Side-chain preferences of a minibinder against a bacterial DUF2087 domain-containing protein

This site on a bacterial DUF2087 domain-containing protein poses a problem of mixed chemistry. Aromatic rings sit among acidic and basic side chains on a helical surface, next to an N-terminal loop with both aliphatic and polar residues. Every effect on binding described here comes from a calculated score on modelled structures, with nothing measured.

Target sequence: MPTLTLVPENWEQDFAYQRVRHLIKERFRRDTLPDLNALLFLIGVQELGRWQADFTKEEKRDLMHVAVCRLLAEDGHYRFLGRDDDGWPHYELTSKIPPTDLKGQEELLKEKIIAYFGDLEAEEGFIG

Starting minibinder, 63 residues: SNEIEEMALFGLKFFAAFYRETKKQDPEMTFEEILEEAAEKFKPFLTEEERELFKKLARERMQ

Here is the predicted structure of the unmutated complex.
């Protein structure tokens, strides 16, 4: 949880992110609120376009990486290159450097996660 | 539902710091006055039902 100061200017993001965690918990019938890694995994699955019961550890890592690329592409940090023969999306890093500190990276990803699931909800293409 | 309770509890985490800072700046404000101001600030983020539960929980746990 972020530490509050006198009048925190990012309450809006904190509450919006919490609602996304609840949305995903309900849609995927989970027992607990998903953490950041779980949300990234689910975005990766959405981008791959197919659900599997038994992704390997390597595939889960790769799906989380796909999610990060997809989210950060919104700000131009990554560029989409297309899909390979197995349907996996590929990205390349651009010259626009994203935040490198852990806190800044997490805050940016949360912002993009909120937008991602908000857009997906409106389009009714949501895996769930 | 579970969401109403969890969002109200989430608001309570922010209230603790808000209360401490407000008391430093205005020691004359009562708990109830600070609580109502916090609830007002939560209007863009919480439903009316969530804000009422938030206030109820704050009174039970922090007063």
């Amino acid at each position: 949880m972020p530490t509050l100061t006198l009048v925190p200017e990012n309450w809006e993001q904190d509450f919006a992110y919490q609602r996304v965690r609840h949305l995903i918990k309900e849609r995927f019938r989970r027992d607990t609120l998903p953490d950041l890694n779980a949300l990234l995994f689910l975005i990766g699955v959405q981008e791959l376009g197919r659900w599997q019961a038994d992704f390997t550890k390597e595939e889960k890592r790769d799906l989380m990486h796909v999610a990060v690329c997809r989210l950060l592409a919104e700000d131009g940090h990554y560029r989409f290159l297309g899909r390979d023969d197995d349907g996996w999306p590929h990205y390349e890093l651009t010259s626009k450097i994203p935040p490198t500190d852990l806190k800044g990276q997490e805050e940016l990803l949360k912002e993009k996660i909120i937008a991602y699931f908000g857009d997906l909800e409106a389009e009714e293409g949501f895996i769930g | 539902s579970n969401e109403i309770e969890e969002m109200a509890l989430f608001g309570l985490k922010f209230f603790a710091a808000f209360y401490r800072e407000t008391k430093k700046q205005d020691p004359e404000m009562t708990f109830e006055e600070i609580l109502e101001e916090a609830a007002e600030k939560f209007k863009p983020f919480l439903t009316e039902e969530e804000r009422e539960l938030f206030k109820k929980l704050a009174r039970e746990r922090m007063q």

Each step makes one swap in the binder and is compared with the reference, the best design so far, which is initially the starting sequence.

Step 1 puts histidine in place of Phe42, a helix 2 residue that rests against target Trp11 and Phe15. The swap is predicted to weaken binding. No reliable binding geometry emerges, perhaps because a smaller, more polar ring suits this aromatic patch poorly.

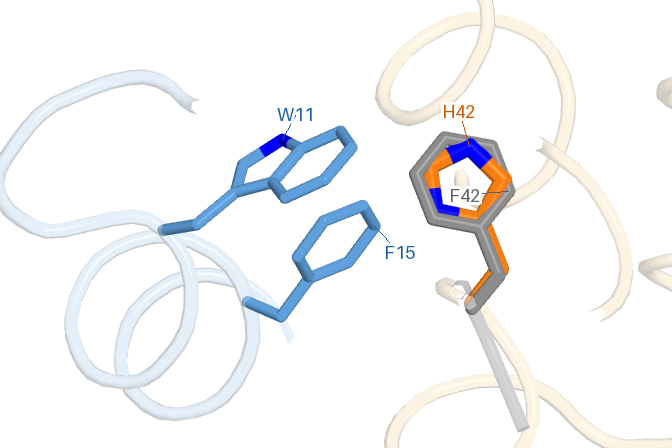
Histidine (orange) in place of binder Phe42 (gray), with target Trp11 and Phe15 (blue). These views use one predicted model apiece and draw its polar contacts as dashes; only those that persist from model to model count as bonds in the text.

Step 2 tries threonine in place of Met7, which reaches from helix 1 to target Phe15, Gln18 and Arg19. The variant is far inferior by the score and cannot be placed with confidence. A short, branched side chain probably cannot cover the same surface.

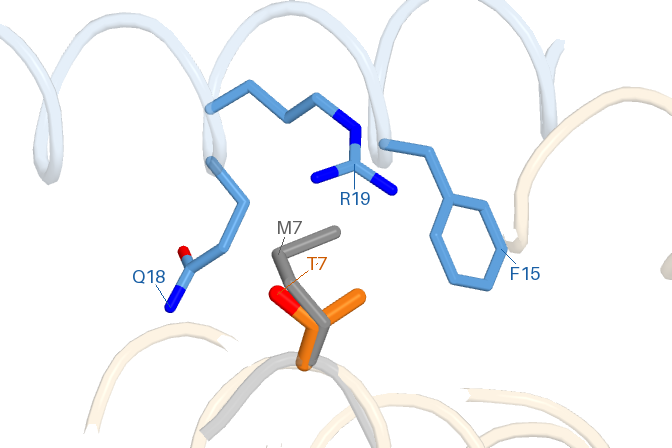
Threonine in place of binder Met7, overlaid on the earlier pose, with target Phe15, Gln18 and Arg19.

Step 3 has tyrosine in place of Leu46, a loop residue touching target Phe15. Predicted binding weakens greatly, and the arrangement of the complex is uncertain. There may be too little room for the larger ring and its hydroxyl.

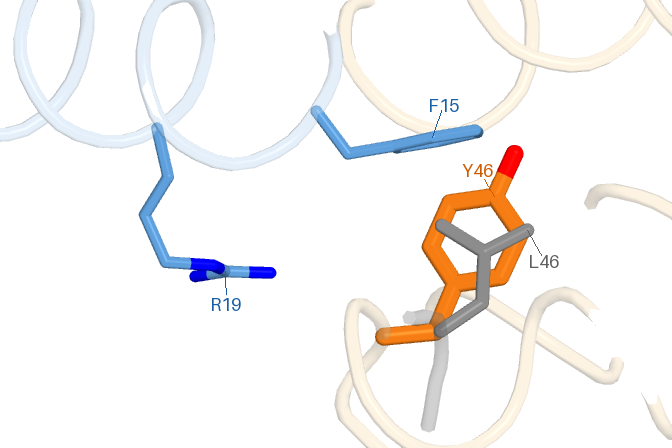
Tyrosine in place of binder Leu46, with target Phe15 and Arg19.

Step 4 sets tryptophan in place of Glu21, on helix 1, where the glutamate makes no consistent target contact. The result is inferior by the score. With no dependable model of the complex, the contacts offer no explanation.

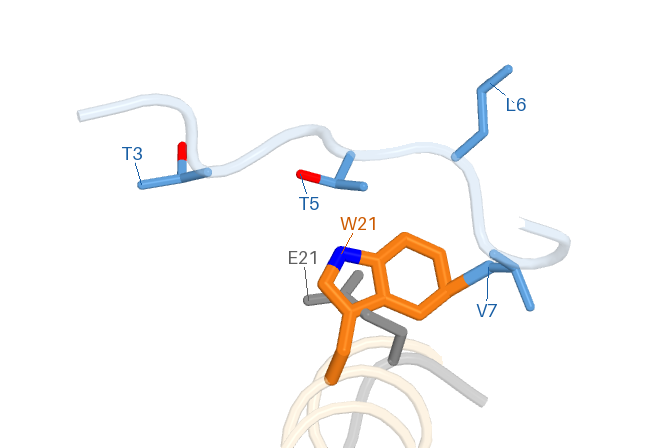
Tryptophan in place of binder Glu21, with target Thr3, Thr5, Leu6 and Val7.

Step 5 introduces glutamate in place of Phe10, whose ring on helix 1 meets target Asp14, Phe15 and Gln18. The score is essentially unchanged, and the reference stays. Glu10 still touches Phe15 and Gln18 but brings its negative charge near Asp14, while binder Phe45 loses contact with target Trp11. The retained packing may be why the charge is tolerated.

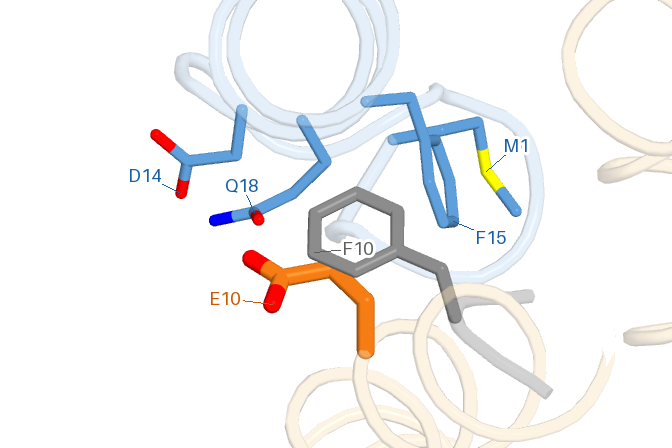
Glutamate in place of binder Phe10, with target Asp14, Phe15 and Gln18.

Step 6 uses glutamine in place of Met7, the helix 1 contact for target Phe15, Gln18 and Arg19. This is predicted to weaken binding sharply, and the binder finds no clear position. Glutamine has about the length of methionine, so nonpolar character seems to matter as well as reach.

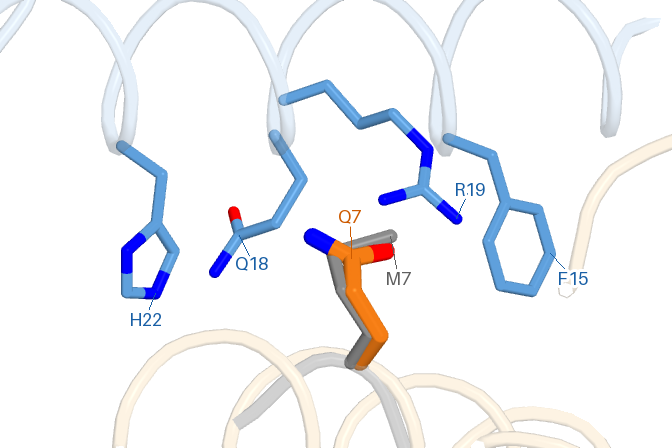
Glutamine in place of binder Met7, overlaid on the earlier pose, with target Phe15, Gln18, Arg19 and His22.

Step 7 puts tyrosine in place of Lys13, a helix 1 residue without a regular partner on the target. By the score the variant is far inferior. Its placement is unreliable, and the lysine's contacts do not account for the loss.

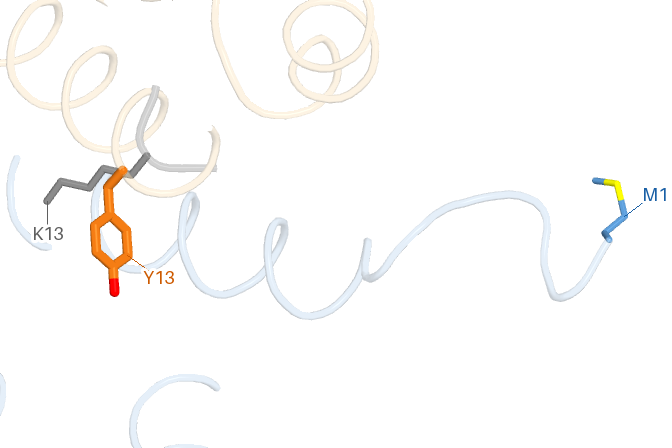
Tyrosine in place of binder Lys13, with target Met1.

Step 8 tries glutamine in place of Thr47, a loop residue that only grazes target Arg19. Predicted binding is about the same, and the swap is not kept. Glutamine brushes Arg19 just as lightly, which suggests a peripheral position.

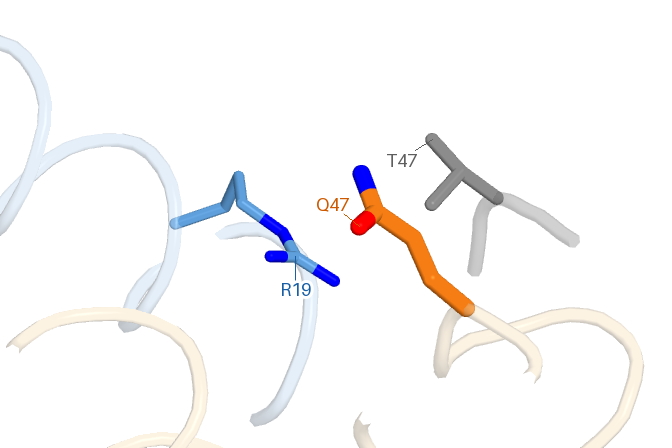
Glutamine in place of binder Thr47, with target Arg19.

Step 9 has isoleucine in place of Phe14, which lies on helix 1 against target Trp11, Asp14 and Phe15. The swap is predicted to strengthen binding greatly, and this variant becomes the reference. Ile14 keeps Trp11 and Phe15, leaves Asp14 and picks up target Pro8. A compact aliphatic group may fit among these rings better than another aromatic one.

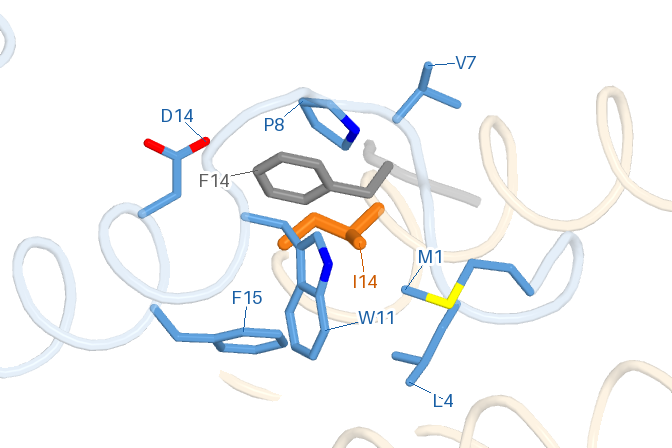
Isoleucine in place of binder Phe14, with target Pro8, Trp11, Asp14 and Phe15.

Step 10 sets arginine in place of Gly11, a helix 1 position in slight contact with target Phe15. The variant is far inferior by the score and yields no trustworthy complex. Glycine probably leaves clearance for Phe15 that a long, charged side chain takes away.

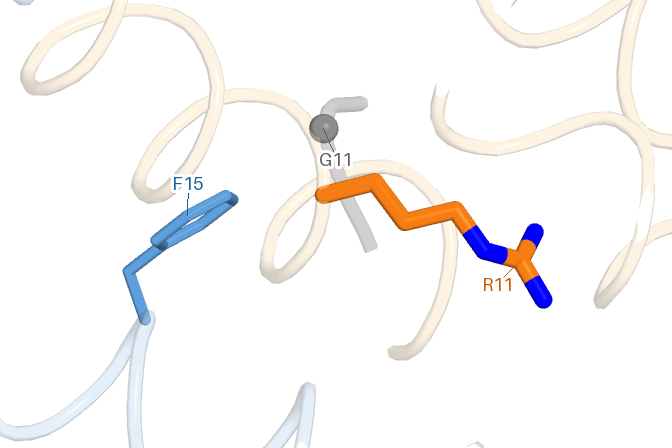
Arginine in place of binder Gly11, with target Phe15.

Step 11 introduces valine in place of Glu21, which in the current reference leans on target Leu6. This is superior by the score, so Val21 joins Ile14 in the reference. Valine keeps the Leu6 contact, and binder Phe18 now meets target Trp11, although binder Glu6 loses its hydrogen bond to target His22 and Ile14 parts from target Phe15. A small nonpolar group plausibly suits the leucine better than a charge does. The tryptophan of step 4 may have been too large, though it was tried in a different background.

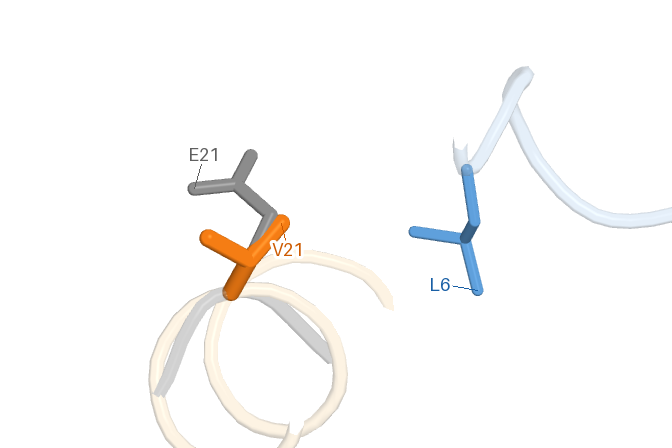
Valine in place of binder Glu21, with the old binder overlaid on the new pose beside target Leu6.

Step 12 uses histidine in place of Phe10, still lying against target Asp14, Phe15 and Gln18. Binding is predicted to weaken. His10 keeps those neighbors and adds a hydrogen bond to Asp14, and the Glu6 and Ile14 contacts lost in step 11 return. However, binder Phe18 leaves target Trp11 and binder Gln25 leaves target Leu6, losses that may outweigh the gains.

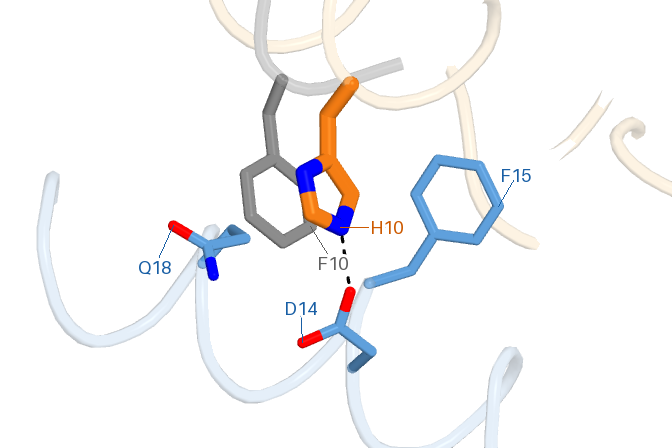
Histidine in place of binder Phe10, with target Asp14, Phe15 and Gln18.

Step 13 puts asparagine in place of Phe10, facing the same target residues. It is inferior by the score. Asn10 hydrogen-bonds to Asp14 and touches Phe15 but no longer Gln18. The shifts elsewhere repeat those of step 12, and binder Lys41 also loses target Trp11. Again, new hydrogen bonds seem not to repay lost packing.

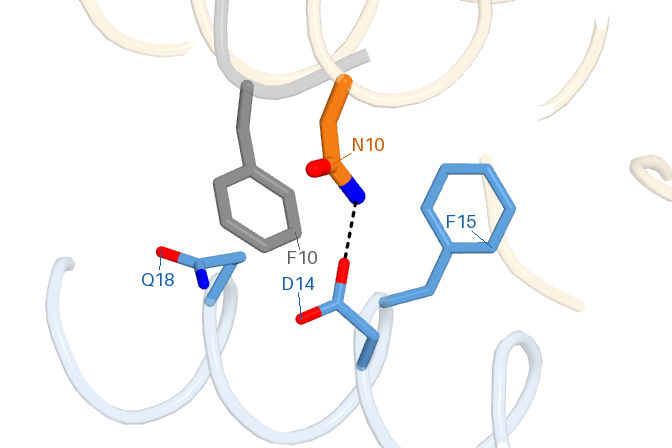
Asparagine in place of binder Phe10, with target Asp14, Phe15 and Gln18.

Step 14 tries isoleucine in place of Phe10 on that same patch. The swap is predicted to weaken binding. Ile10 retains the ring's partners, binder Glu6 gains hydrogen bonds to target Gln18 and His22, and binder Lys13 forms a salt bridge with target Asp14. Yet binder Phe18, Gln25 and Lys41 lose their contacts as in step 13. In this reference, Phe10 may help seat the rest of the interface, although the starting design tolerates glutamate there.

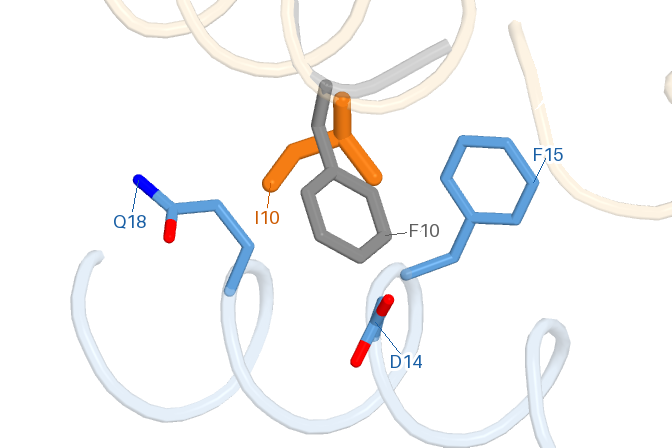
Isoleucine in place of binder Phe10, with the old binder overlaid on the new pose beside target Asp14, Phe15 and Gln18.

Step 15 has serine in place of Glu37, a helix 2 residue with no persistent target contact. The score ranks it inferior. Serine has no regular partner either, while binder Glu6 regains its hydrogen bond to target His22 and binder Gln25 loses target Leu6. The contacts leave the cause unclear.

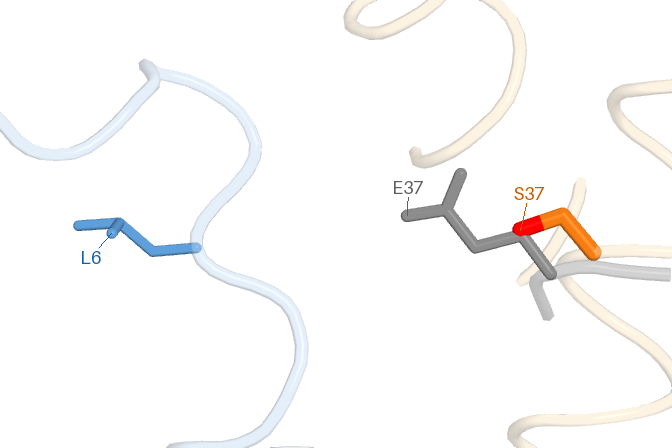
Serine in place of binder Glu37, with target Leu6.

Step 16 sets methionine in place of Phe18, a helix 1 residue touching target Trp11. Binding is predicted to strengthen, and Met18 is carried into the reference. It keeps Trp11 and extends to target Leu4, Leu6 and Val7, probably because a flexible nonpolar chain can follow the loop's contour. Target His22 gains a hydrogen bond from binder Glu6 and contact with binder Met7. Binder Ile14 trades target Trp11 for Pro8, and binder Gln25 leaves target Leu6.

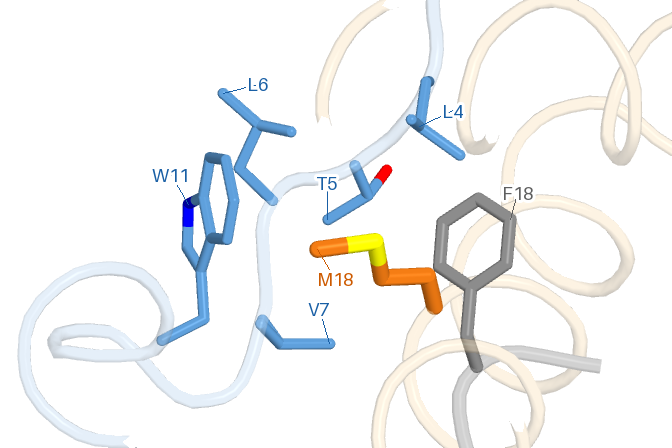
Methionine in place of binder Phe18, with target Leu4, Leu6, Val7 and Trp11.

Step 17 introduces lysine in place of Gly11, which just skims target Phe15. Predicted binding falls steeply, with no well-defined bound position. As with arginine, the likely problem is a long, charged chain crowding the target ring.

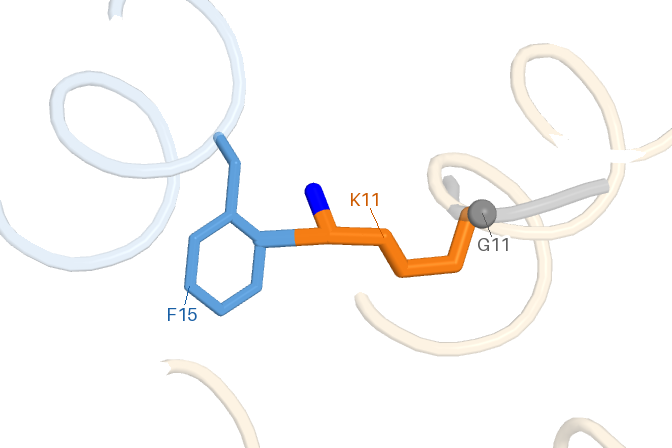
Lysine in place of binder Gly11, with target Phe15.

Step 18 uses asparagine in place of Met18, which spans target Leu4, Leu6, Val7 and Trp11. The variant is far inferior by the score. Asn18 makes only glancing contact with Val7 and Trp11. Binder Ile14 shifts from target Pro8 back to Trp11, and binder Met7 and Val21 lose target His22 and Val7, respectively. A short polar amide appears unable to fill this hydrophobic space.

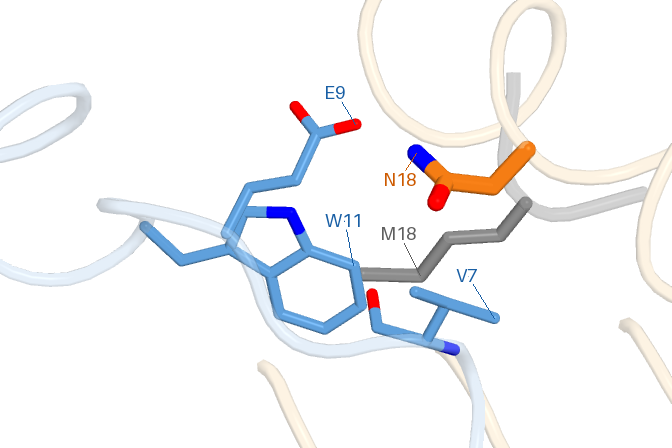
Asparagine in place of binder Met18, with the old binder overlaid on the new pose beside target Val7, Glu9 and Trp11.

The best design overall is that of step 16, which carries Ile14, Met18 and Val21. It is far superior to the start by the score, and its interface is predicted with confidence.

Final sequence: SNEIEEMALFGLKIFAAMYRVTKKQDPEMTFEEILEEAAEKFKPFLTEEERELFKKLARERMQ

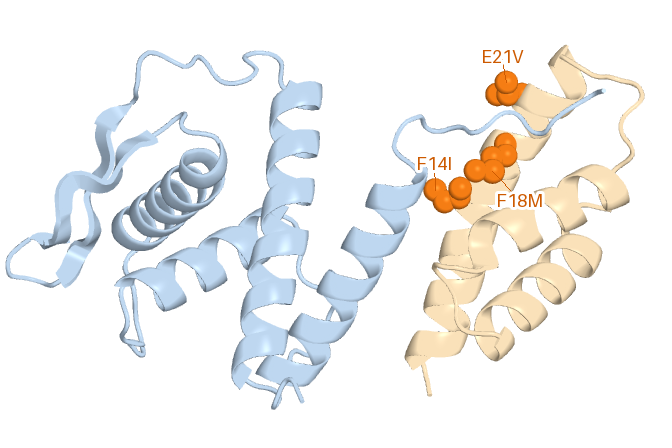
The whole final complex, with the target pale blue, the binder pale orange and side chains that differ from the start as orange spheres.

The predictions favor a binder that covers target Trp11, Phe15 and the N-terminal loop with well-fitted nonpolar side chains. On binder helix 1, that means methionine at 7 and 18, compact branched residues at 14 and 21, and phenylalanine at 10, which no alternative tried surpasses. Binder Phe42, Phe45 and Leu46 complete the cover over the aromatic patch. Around it, the final model has salt bridges from binder Glu3 and Glu50 to target Arg19 and a hydrogen bond from binder Glu6 to target His22, though no swap tests these directly. The score also favors keeping binder Lys13 and Glu37, the latter hydrogen-bonding to the backbone of target Leu4 in the final model.

The predictions disfavor polar replacements at binder positions 7, 18 and 42, large rings at 21 and 46, long basic side chains in place of Gly11, and hydrogen bonds gained at the expense of nonpolar packing.